The target was a head decoration protein from Methylobacteriaceae.

Target sequence: MGTSNVFATYDPTALFAGAFPVRHRSVTIASGANTAGTPLKRGTLLGRNSTTDKYVPCVKTANDGSQTPVAVLAAPVDAGSADVVGPAYFEGEFAAEIMVIDASWTVAQVQAALRQASSDIYVRGVGVLG

Starting binder sequence: SIEREYQEAMDLLFYLVDKYPSLSSFVNMIFNTNIDDIDVDEYDYSKYPPELEPFLKEVIRVMKEYKRSQ

The predicted pose of the binder on its target:
């Protein structure tokens, strides 16, 4: 496949290449998921509203399906004024100390919820983190 | 494959947003517009680090090709 090797040999991409993250998918972030002008950050733990199929920050006490952690936001999104499409990871290992997790959760509770949901997302605790 | 090229380009772009916050508007553009409507050579890259322009052009090209392959 000739086109896949272009990035491996392309100078700007080689300069910034590190460990490649896992696959992302496009998700709709629900209008009002954040205050306009204060975007959701990369690393925000997301849940899915089971009725609308839209994503919001995962809050443990929600009751619309979004209380179940299902994804991690891959890039900032400002959905303060409208639905906005953005990238999210549905698999991978993530360091808890760089994630954005709602205060309703402890890291241990998130880890348990991910395993109960049989998620392909794994959250690593703060072992040696600087 | 074009799928792998797409994933590799997106992975790098998302990583770079942490270093270059202005790239968040580029990410927003590629996920919230019809990429077929973007002319790679006429698009205004002036708000982004100039050293990334070749890479950002490649992102647009790869996205167009990936979309056609779906």
């Amino acid at each position: 496949m000739g086109t896949s090797n272009v990035f491996a040999t392309y100078d700007p991409t080689a300069l910034f290449a590190g460990a490649f993250p896992v696959r992302h998918r496009s998700v709709t972030i629900a209008s009002g998921a954040n205050t306009a002008g204060t975007p959701l950050k990369r690393g925000t733990l997301l849940g899915r509203n089971s009725t609308t199929d839209k994503y919001v920050p995962c809050v443990k006490t929600a009751n619309d399906g979004s209380q179940t952690p299902v994804a991690v936001l891959a890039a900032p999104v400002d959905a303060g004024s409208a639905d906005v499409v953005g990238p999210a990871y549905f698999e991978g290992e993530f360091a808890a100390e760089i994630m954005v997790i709602d205060a309703s959760w402890t890291v241990a509770q998130v880890q348990a919820a991910l395993r109960q949901a049989s998620s392909d997302i794994y959250v690593r605790g703060v072992g040696v983190l600087g | 494959s074009i799928e792998r090229e797409y994933q590799e380009a997106m992975d790098l772009l998302f990583y770079l947003v942490d270093k270059y916050p202005s790239l968040s508007s580029f990410v927003n553009m590629i996920f919230n517009t019809n990429i077929d409507d973007i002319d790679v050579d006429e698009y205004d890259y002036s708000k982004y680090p100039p050293e990334l322009e070749p890479f950002l052009k490649e992102v647009i090209r790869v996205m167009k090709e990936y979309k056609r392959s779906q």

All structures and binding outcomes described here were predicted by computation, and none was measured in an experiment.

## Candidate 1: Y15A

The mutation Y15A, in helix 1 of the binder, was predicted to be tolerated. Y15 had made no persistent contact with the target, whereas A15 lay against the target loop residues Y10 and P12, with the binder in a shifted position. The new contact brought no computed gain, and the starting design remained the reference.

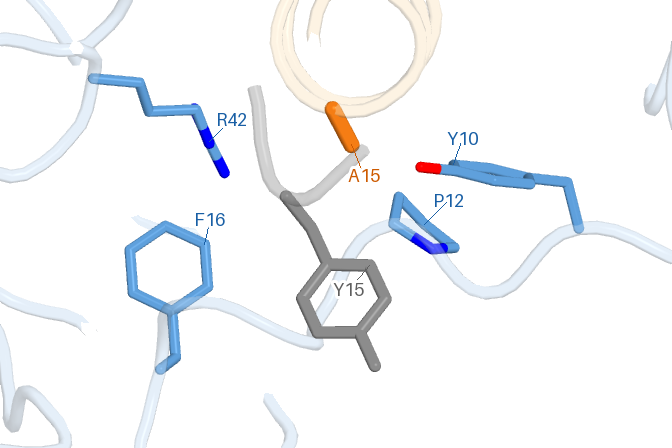
Y15A beside target Y10, P12, F16 and R42, with the old side chain in gray, the new one in orange and target residues in blue. Throughout, dashed lines are the polar contacts of just the one model drawn; some don't hold up in repeat predictions, and the text doesn't count them.

## Candidate 2: E51R and E65K

With E51R and E65K, predicted affinity was essentially unchanged. Both helix 3 positions lacked lasting target contacts before and after, which probably explains why two charge reversals mattered so little, although the binder settled somewhat differently. Neither was retained.

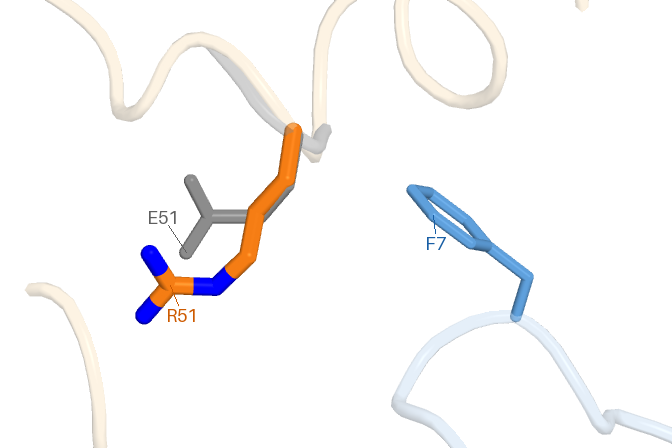
E51R and target F7, with the old binder superposed on the new pose.

## Candidate 3: D18H

Computed binding went down with D18H. In helix 1, D18 had formed a salt bridge with target R42, while H18 found no stable partner and the binder moved. A mostly neutral histidine was presumably a poor substitute for a carboxylate facing arginine. The reference kept D18.

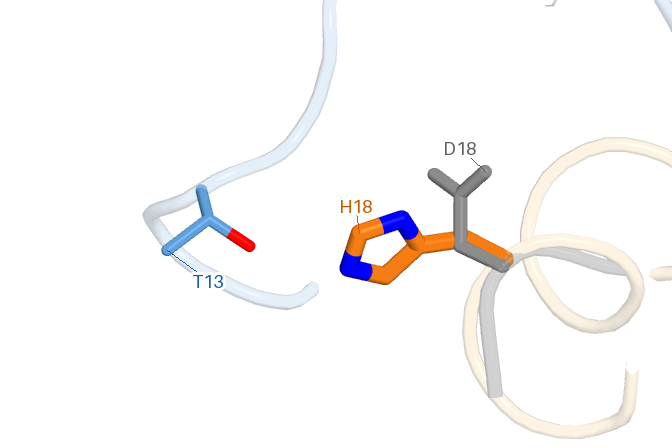
D18H and target T13, with the old binder superposed on the new pose.

## Candidate 4: E5F and N32F

Together, E5F and N32F were predicted to be severely damaging, and were rejected. E5 had lain outside the interface, but N32 in helix 2 had rested against target V85 and hydrogen-bonded to its backbone. Phenylalanine cannot form that side-chain bond, which may have contributed. The complex could not be modelled reliably, however, and the two effects were not separated.

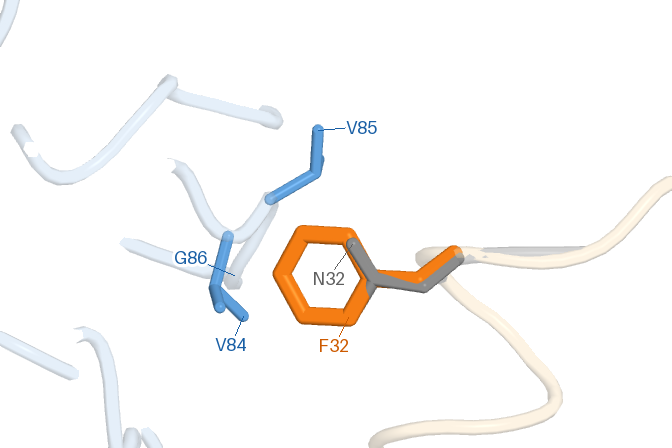
N32F near target V84, V85 and G86, with the variant superposed on the earlier design's pose.

## Candidate 5: S24I

S24I left computed binding about level. Serine and isoleucine at this helix 2 position both contacted target P76, but the binder shifted and its V27 lost contact with target P87. Added hydrophobic bulk offered no evident benefit here, and the reference was unchanged.

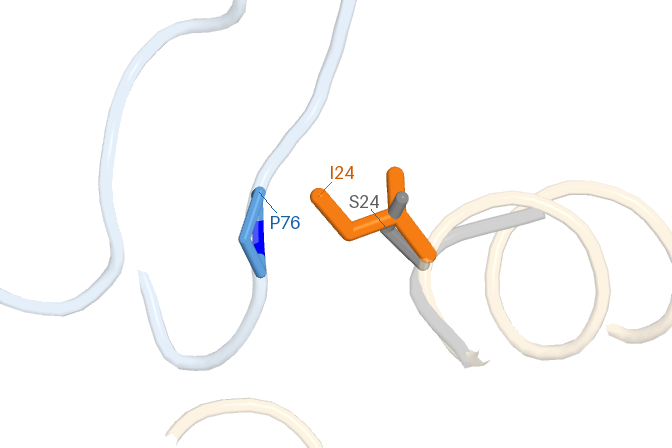
S24I beside target P76, with the old binder superposed on the new pose.

## Candidate 6: E3L and D18H

Predicted affinity was much lower with E3L and D18H, and the pair was discarded. The helix 1 salt bridges from E3 to target R23 and from D18 to target R42 both disappeared, with L3 only grazing R23. Binder S24 and V27 also lost their contacts with target P76 and P87, respectively. Since D18H alone had cost less, removing the second acidic partner for an arginine probably added to the loss.

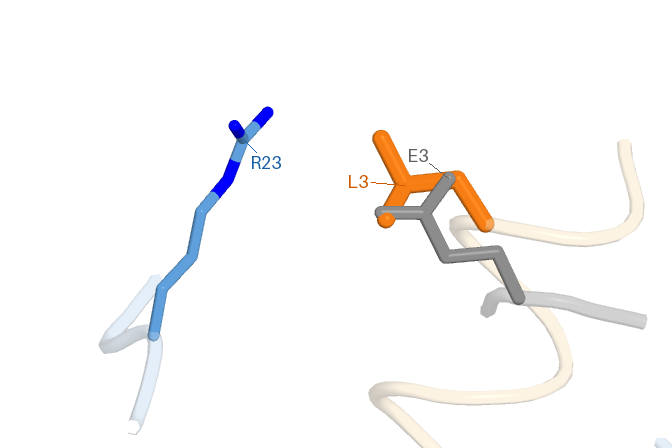
E3L beside target R23.

## Candidate 7: L16A and F31W

The predicted effect of L16A with F31W was strongly negative. L16 in helix 1 had no regular target contact, whereas F31 in helix 2 had nestled against target H24, V85 and P87. No dependable binding arrangement emerged for the candidate. The larger indole may have crowded that site, or the loss of leucine may have weakened the binder's fold. Neither mutation was kept.

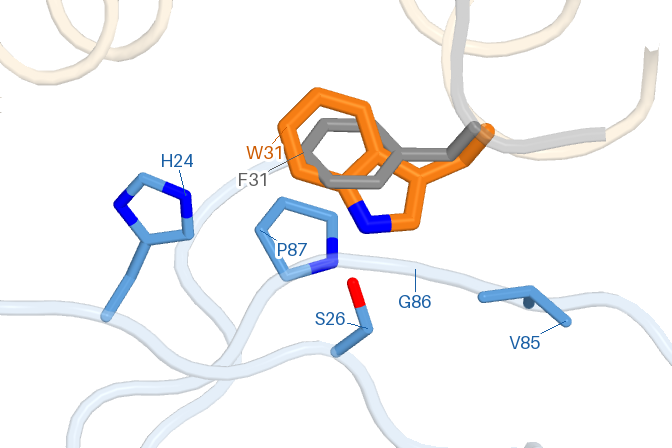
F31W among target H24, S26, V85, G86 and P87, with the variant superposed on the earlier design's pose.

## Candidate 8: F31V

Computed binding dropped sharply with F31V alone, and the binder could no longer be placed on the target with confidence. A short, branched valine was probably unable to span target H24, V85 and P87 as the phenyl ring had done, so hydrophobicity alone seemed insufficient. F31 stayed in the reference.

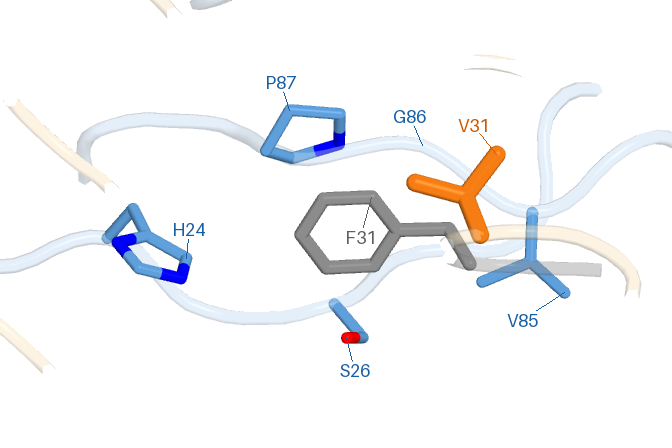
F31V among target H24, S26, V85, G86 and P87, with the variant superposed on the earlier design's pose.

## Candidate 9: D11N and N28Q

Predicted affinity increased with D11N and N28Q, and this candidate became the reference. In helix 1, D11 had only brushed target P21 and V22, whereas N11 hydrogen-bonded to the V22 backbone and to target Y89. In helix 2, N28 had scarcely reached target V84, whereas Q28 lay against it and hydrogen-bonded to the backbone of target D78. The binder also repositioned. An amide can donate hydrogen bonds that aspartate cannot, and glutamine reaches farther than asparagine, so either mutation could have contributed.

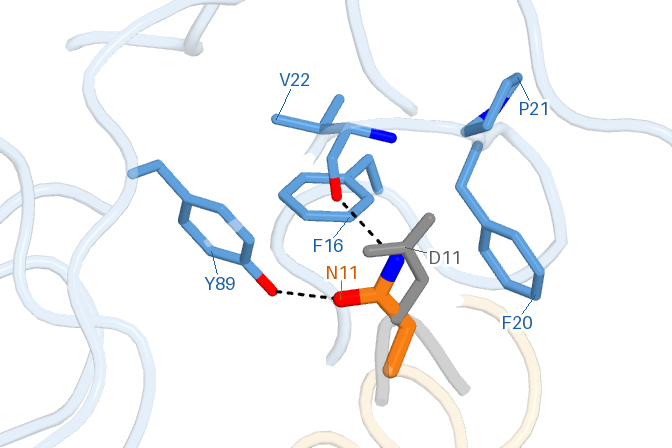
D11N with target F16, F20, P21, V22 and Y89.

## Candidate 10: Y15A

On the new reference, Y15A was predicted to be neutral. Binder Y15 had now been touching target A14, and the alanine met target P12 instead. Binder L16 and K19 gained contacts with target Y10, including a hydrogen bond from K19. These additions did not translate into a computed advantage, and the reference stood.

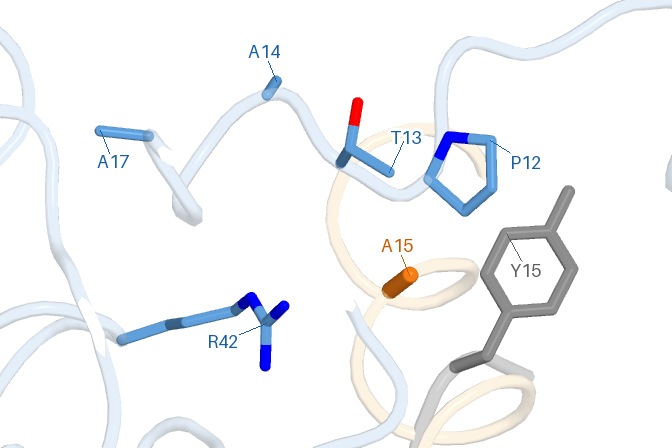
Y15A with target P12, T13, A14, A17 and R42.

## Candidate 11: V17W and N32M

Combining V17W with N32M made predicted affinity far lower, so neither was adopted. V17 in helix 1 had touched target P76, and N32 had bonded to the backbone of target V85. The candidate yielded no trustworthy model of the complex. Tryptophan may have been too large beside the proline, and methionine lacked the amide for the backbone bond, but their contributions could not be distinguished.

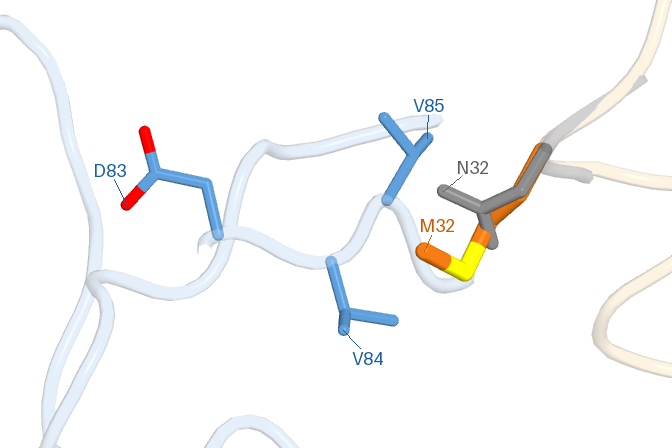
N32M near target D83, V84 and V85, with the variant superposed on the earlier design's pose.

## Candidate 12: Q7E and Y15A

Q7E together with Y15A was predicted to be advantageous, and both entered the reference. In helix 1, Q7 had leaned on target R23 and hydrogen-bonded to target H24, while E7 formed a salt bridge with R23. A15 again exchanged target A14 for P12. As the binder shifted, its L12 gained contact with target Y10 and its V27 with target A75. Because Y15A alone had been neutral on the same reference, the gain probably depended on the new negative charge, by itself or in concert with the alanine.

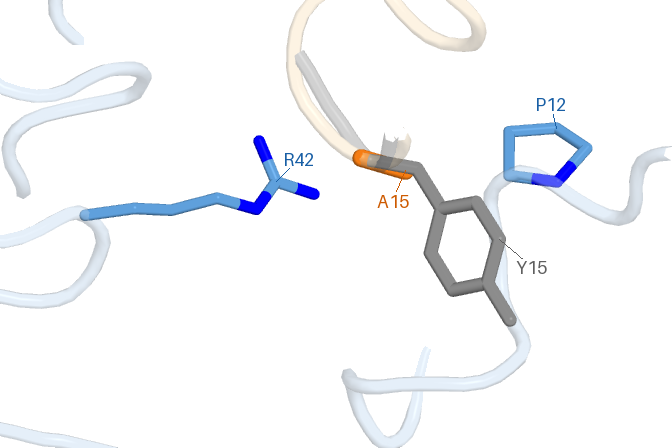
Y15A with target P12 and R42, with the old binder superposed on the new pose.

## Candidate 13: E7L and D18I

Predicted affinity decreased with E7L and D18I. L7 still touched target R23, but without the salt bridge. D18 had been only marginally in contact with target R42 in this reference, and I18 merely skimmed R42 and target Y10. Binder V27 also left target A75. Losing negative charge near the two arginines was a plausible cause, and both acidic residues were kept.

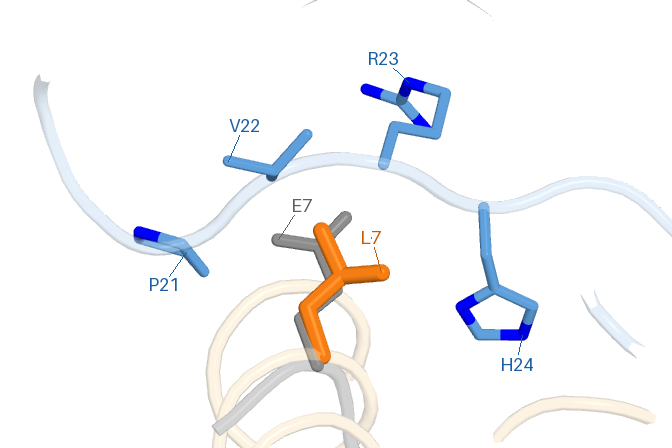
E7L with target P21, V22, R23 and H24.

## Candidate 14: E7V and M10Q

The pair E7V and M10Q was predicted to be highly damaging and was not carried forward. V7 offered target R23 only nonpolar contact in place of the salt bridge, and Q10, also in helix 1, lay against target H24 as methionine had. Binder F31 gained contact with target G86, but binder L12 and S24 parted from target Y10 and P76, respectively. The lost charge and a more polar neighbor for H24 may both have mattered.

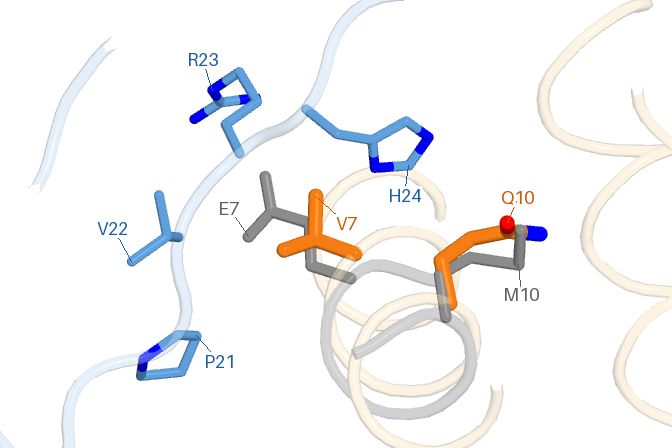
E7V and M10Q with target P21, V22, R23 and H24.

## Candidate 15: L12K and F31Y

For L12K with F31Y, the predicted effect was negative. L12 in helix 1 had sat against target F7, Y10 and P12, none of which K12 engaged consistently. Y31 remained on target V85 and P87 but replaced its packing against H24 with a hydrogen bond, and binder E7 gained bonds to the H24 side chain and backbone. The new polar contacts apparently did not offset the lost nonpolar ones, and the reference was retained.

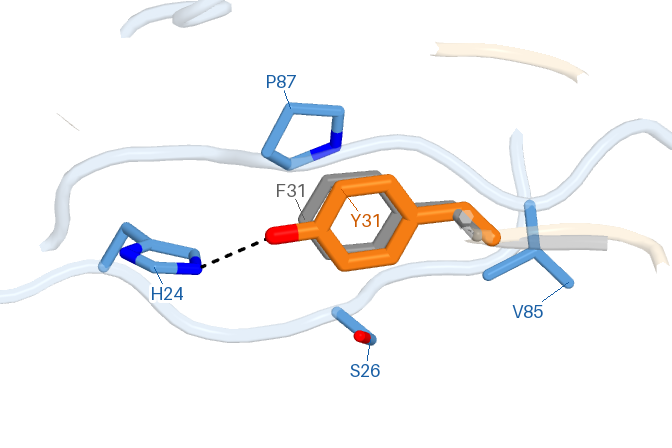
F31Y with target H24, S26, V85 and P87.

## Candidate 16: L12V and F14H

Computed binding went down steeply with L12V and F14H, which were both rejected. The shorter V12 kept target F7 but lost Y10 and P12. In helix 1, H14 touched the same target residues as F14, namely H24, A74, A75 and P87, and binder N11 gained contact with target F20. A polar imidazole may have suited that largely nonpolar site poorly, although the reduced reach at position 12 could also have been responsible.

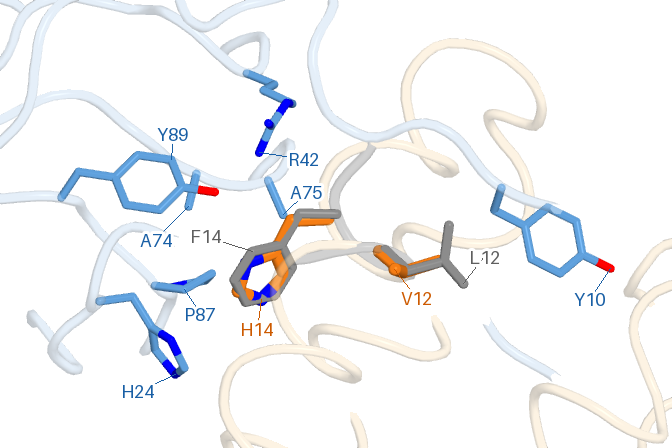
F14H and L12V with target Y10, H24, R42, A74, A75, P87 and Y89.

## Candidate 17: V17T

Predicted affinity was higher with V17T, and the mutation joined the reference. Threonine, similar in shape to valine but bearing a hydroxyl, preserved the contact with target P76. The differences lay elsewhere: binder D18 regained its salt bridge with target R42, and the backbone of binder A15 hydrogen-bonded to target Y10, while binder L12 lost contact with Y10. The benefit may therefore have been indirect, since the contact at position 17 did not explain it.

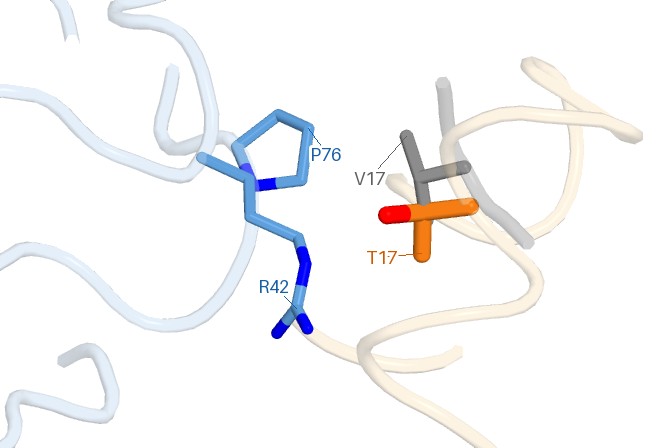
V17T with target R42 and P76.

## Candidate 18: F14L

F14L caused a large decrease in predicted affinity. Leucine still reached target H24 and P87, but no longer A74 or A75. Binder N11 also lost its hydrogen bonds to target V22 and Y89, along with its packing against Y89. The phenyl ring seemed both to fill its own site and to support the neighboring polar contacts, and F14 was kept.

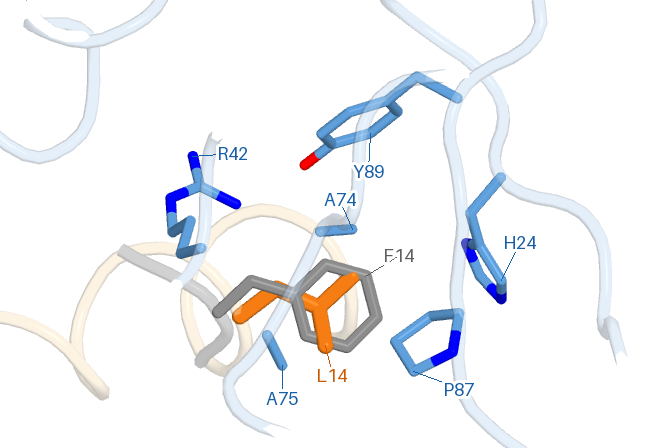
F14L with target H24, R42, A74, A75, P87 and Y89.

## Candidate 19: T17I and Q28E

With T17I and Q28E, computed binding went down, leaving the reference unchanged. I17 maintained the contact with target P76, but E28 lost the bond to the target D78 backbone and hardly met V84. The salt bridge from binder D18 to target R42 and the contact of binder V27 with target A75 also disappeared. Glutamate lacks glutamine's hydrogen-bond donor and may have been repelled by D78, though removing the threonine could also have contributed.

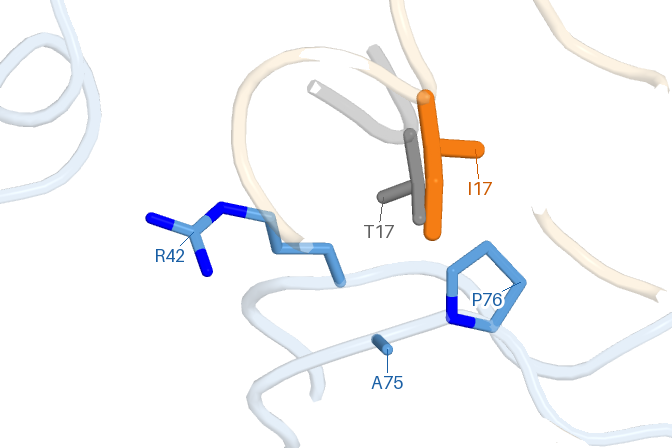
T17I with target R42, A75 and P76.

## Final design and target preferences

The best design overall was candidate 17, which carried Q7E, D11N, Y15A, V17T and N28Q. Its predicted binding was much stronger than that of the starting design, and its interface was modelled with confidence.

Final binder sequence: SIEREYEEAMNLLFALTDKYPSLSSFVQMIFNTNIDDIDVDEYDYSKYPPELEPFLKEVIRVMKEYKRSQ

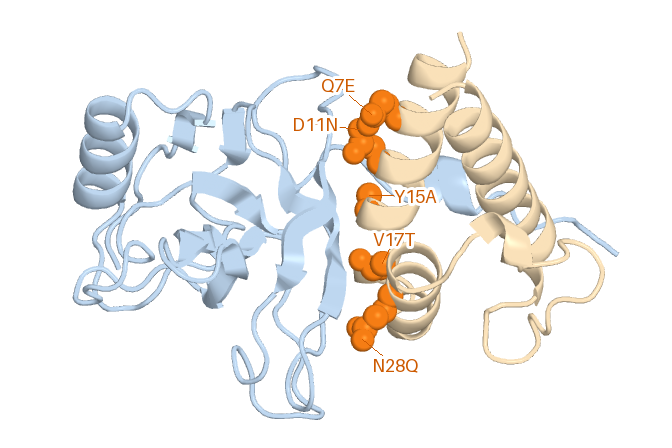
The final complex, with the target in pale blue, the binder in pale orange and side chains differing from the start as orange spheres.

The predictions favored phenylalanine at binder positions 14 and 31, flanking target H24 and P87, with F14 extending to target A74 and A75 and F31 to target V85. Binder Y6 and M10 also lay against H24, while binder L16 and F55 met target F7.

Around this center, the preferred design placed amides against the target backbone: N11 at V22, Q28 at D78 and N32 at V85. Acidic residues were favored at binder positions 7 and 18, near target R23 and R42, although in the final model E7 lay along R23 and hydrogen-bonded to target H24 without a salt bridge. Threonine was preferred at position 17 beside target P76, and alanine fitted at position 15 against target Y10 and P12, though it brought no gain alone.

The clearest changes to avoid, each predicted to weaken binding on its own, were F14L, F31V and D18H. Paired mutations also argued, less decisively, against other ring types at positions 14 and 31, nonpolar residues at 3, 7, 18 and 32, bulk at 17, glutamate at 28, and replacement of M10 or L12.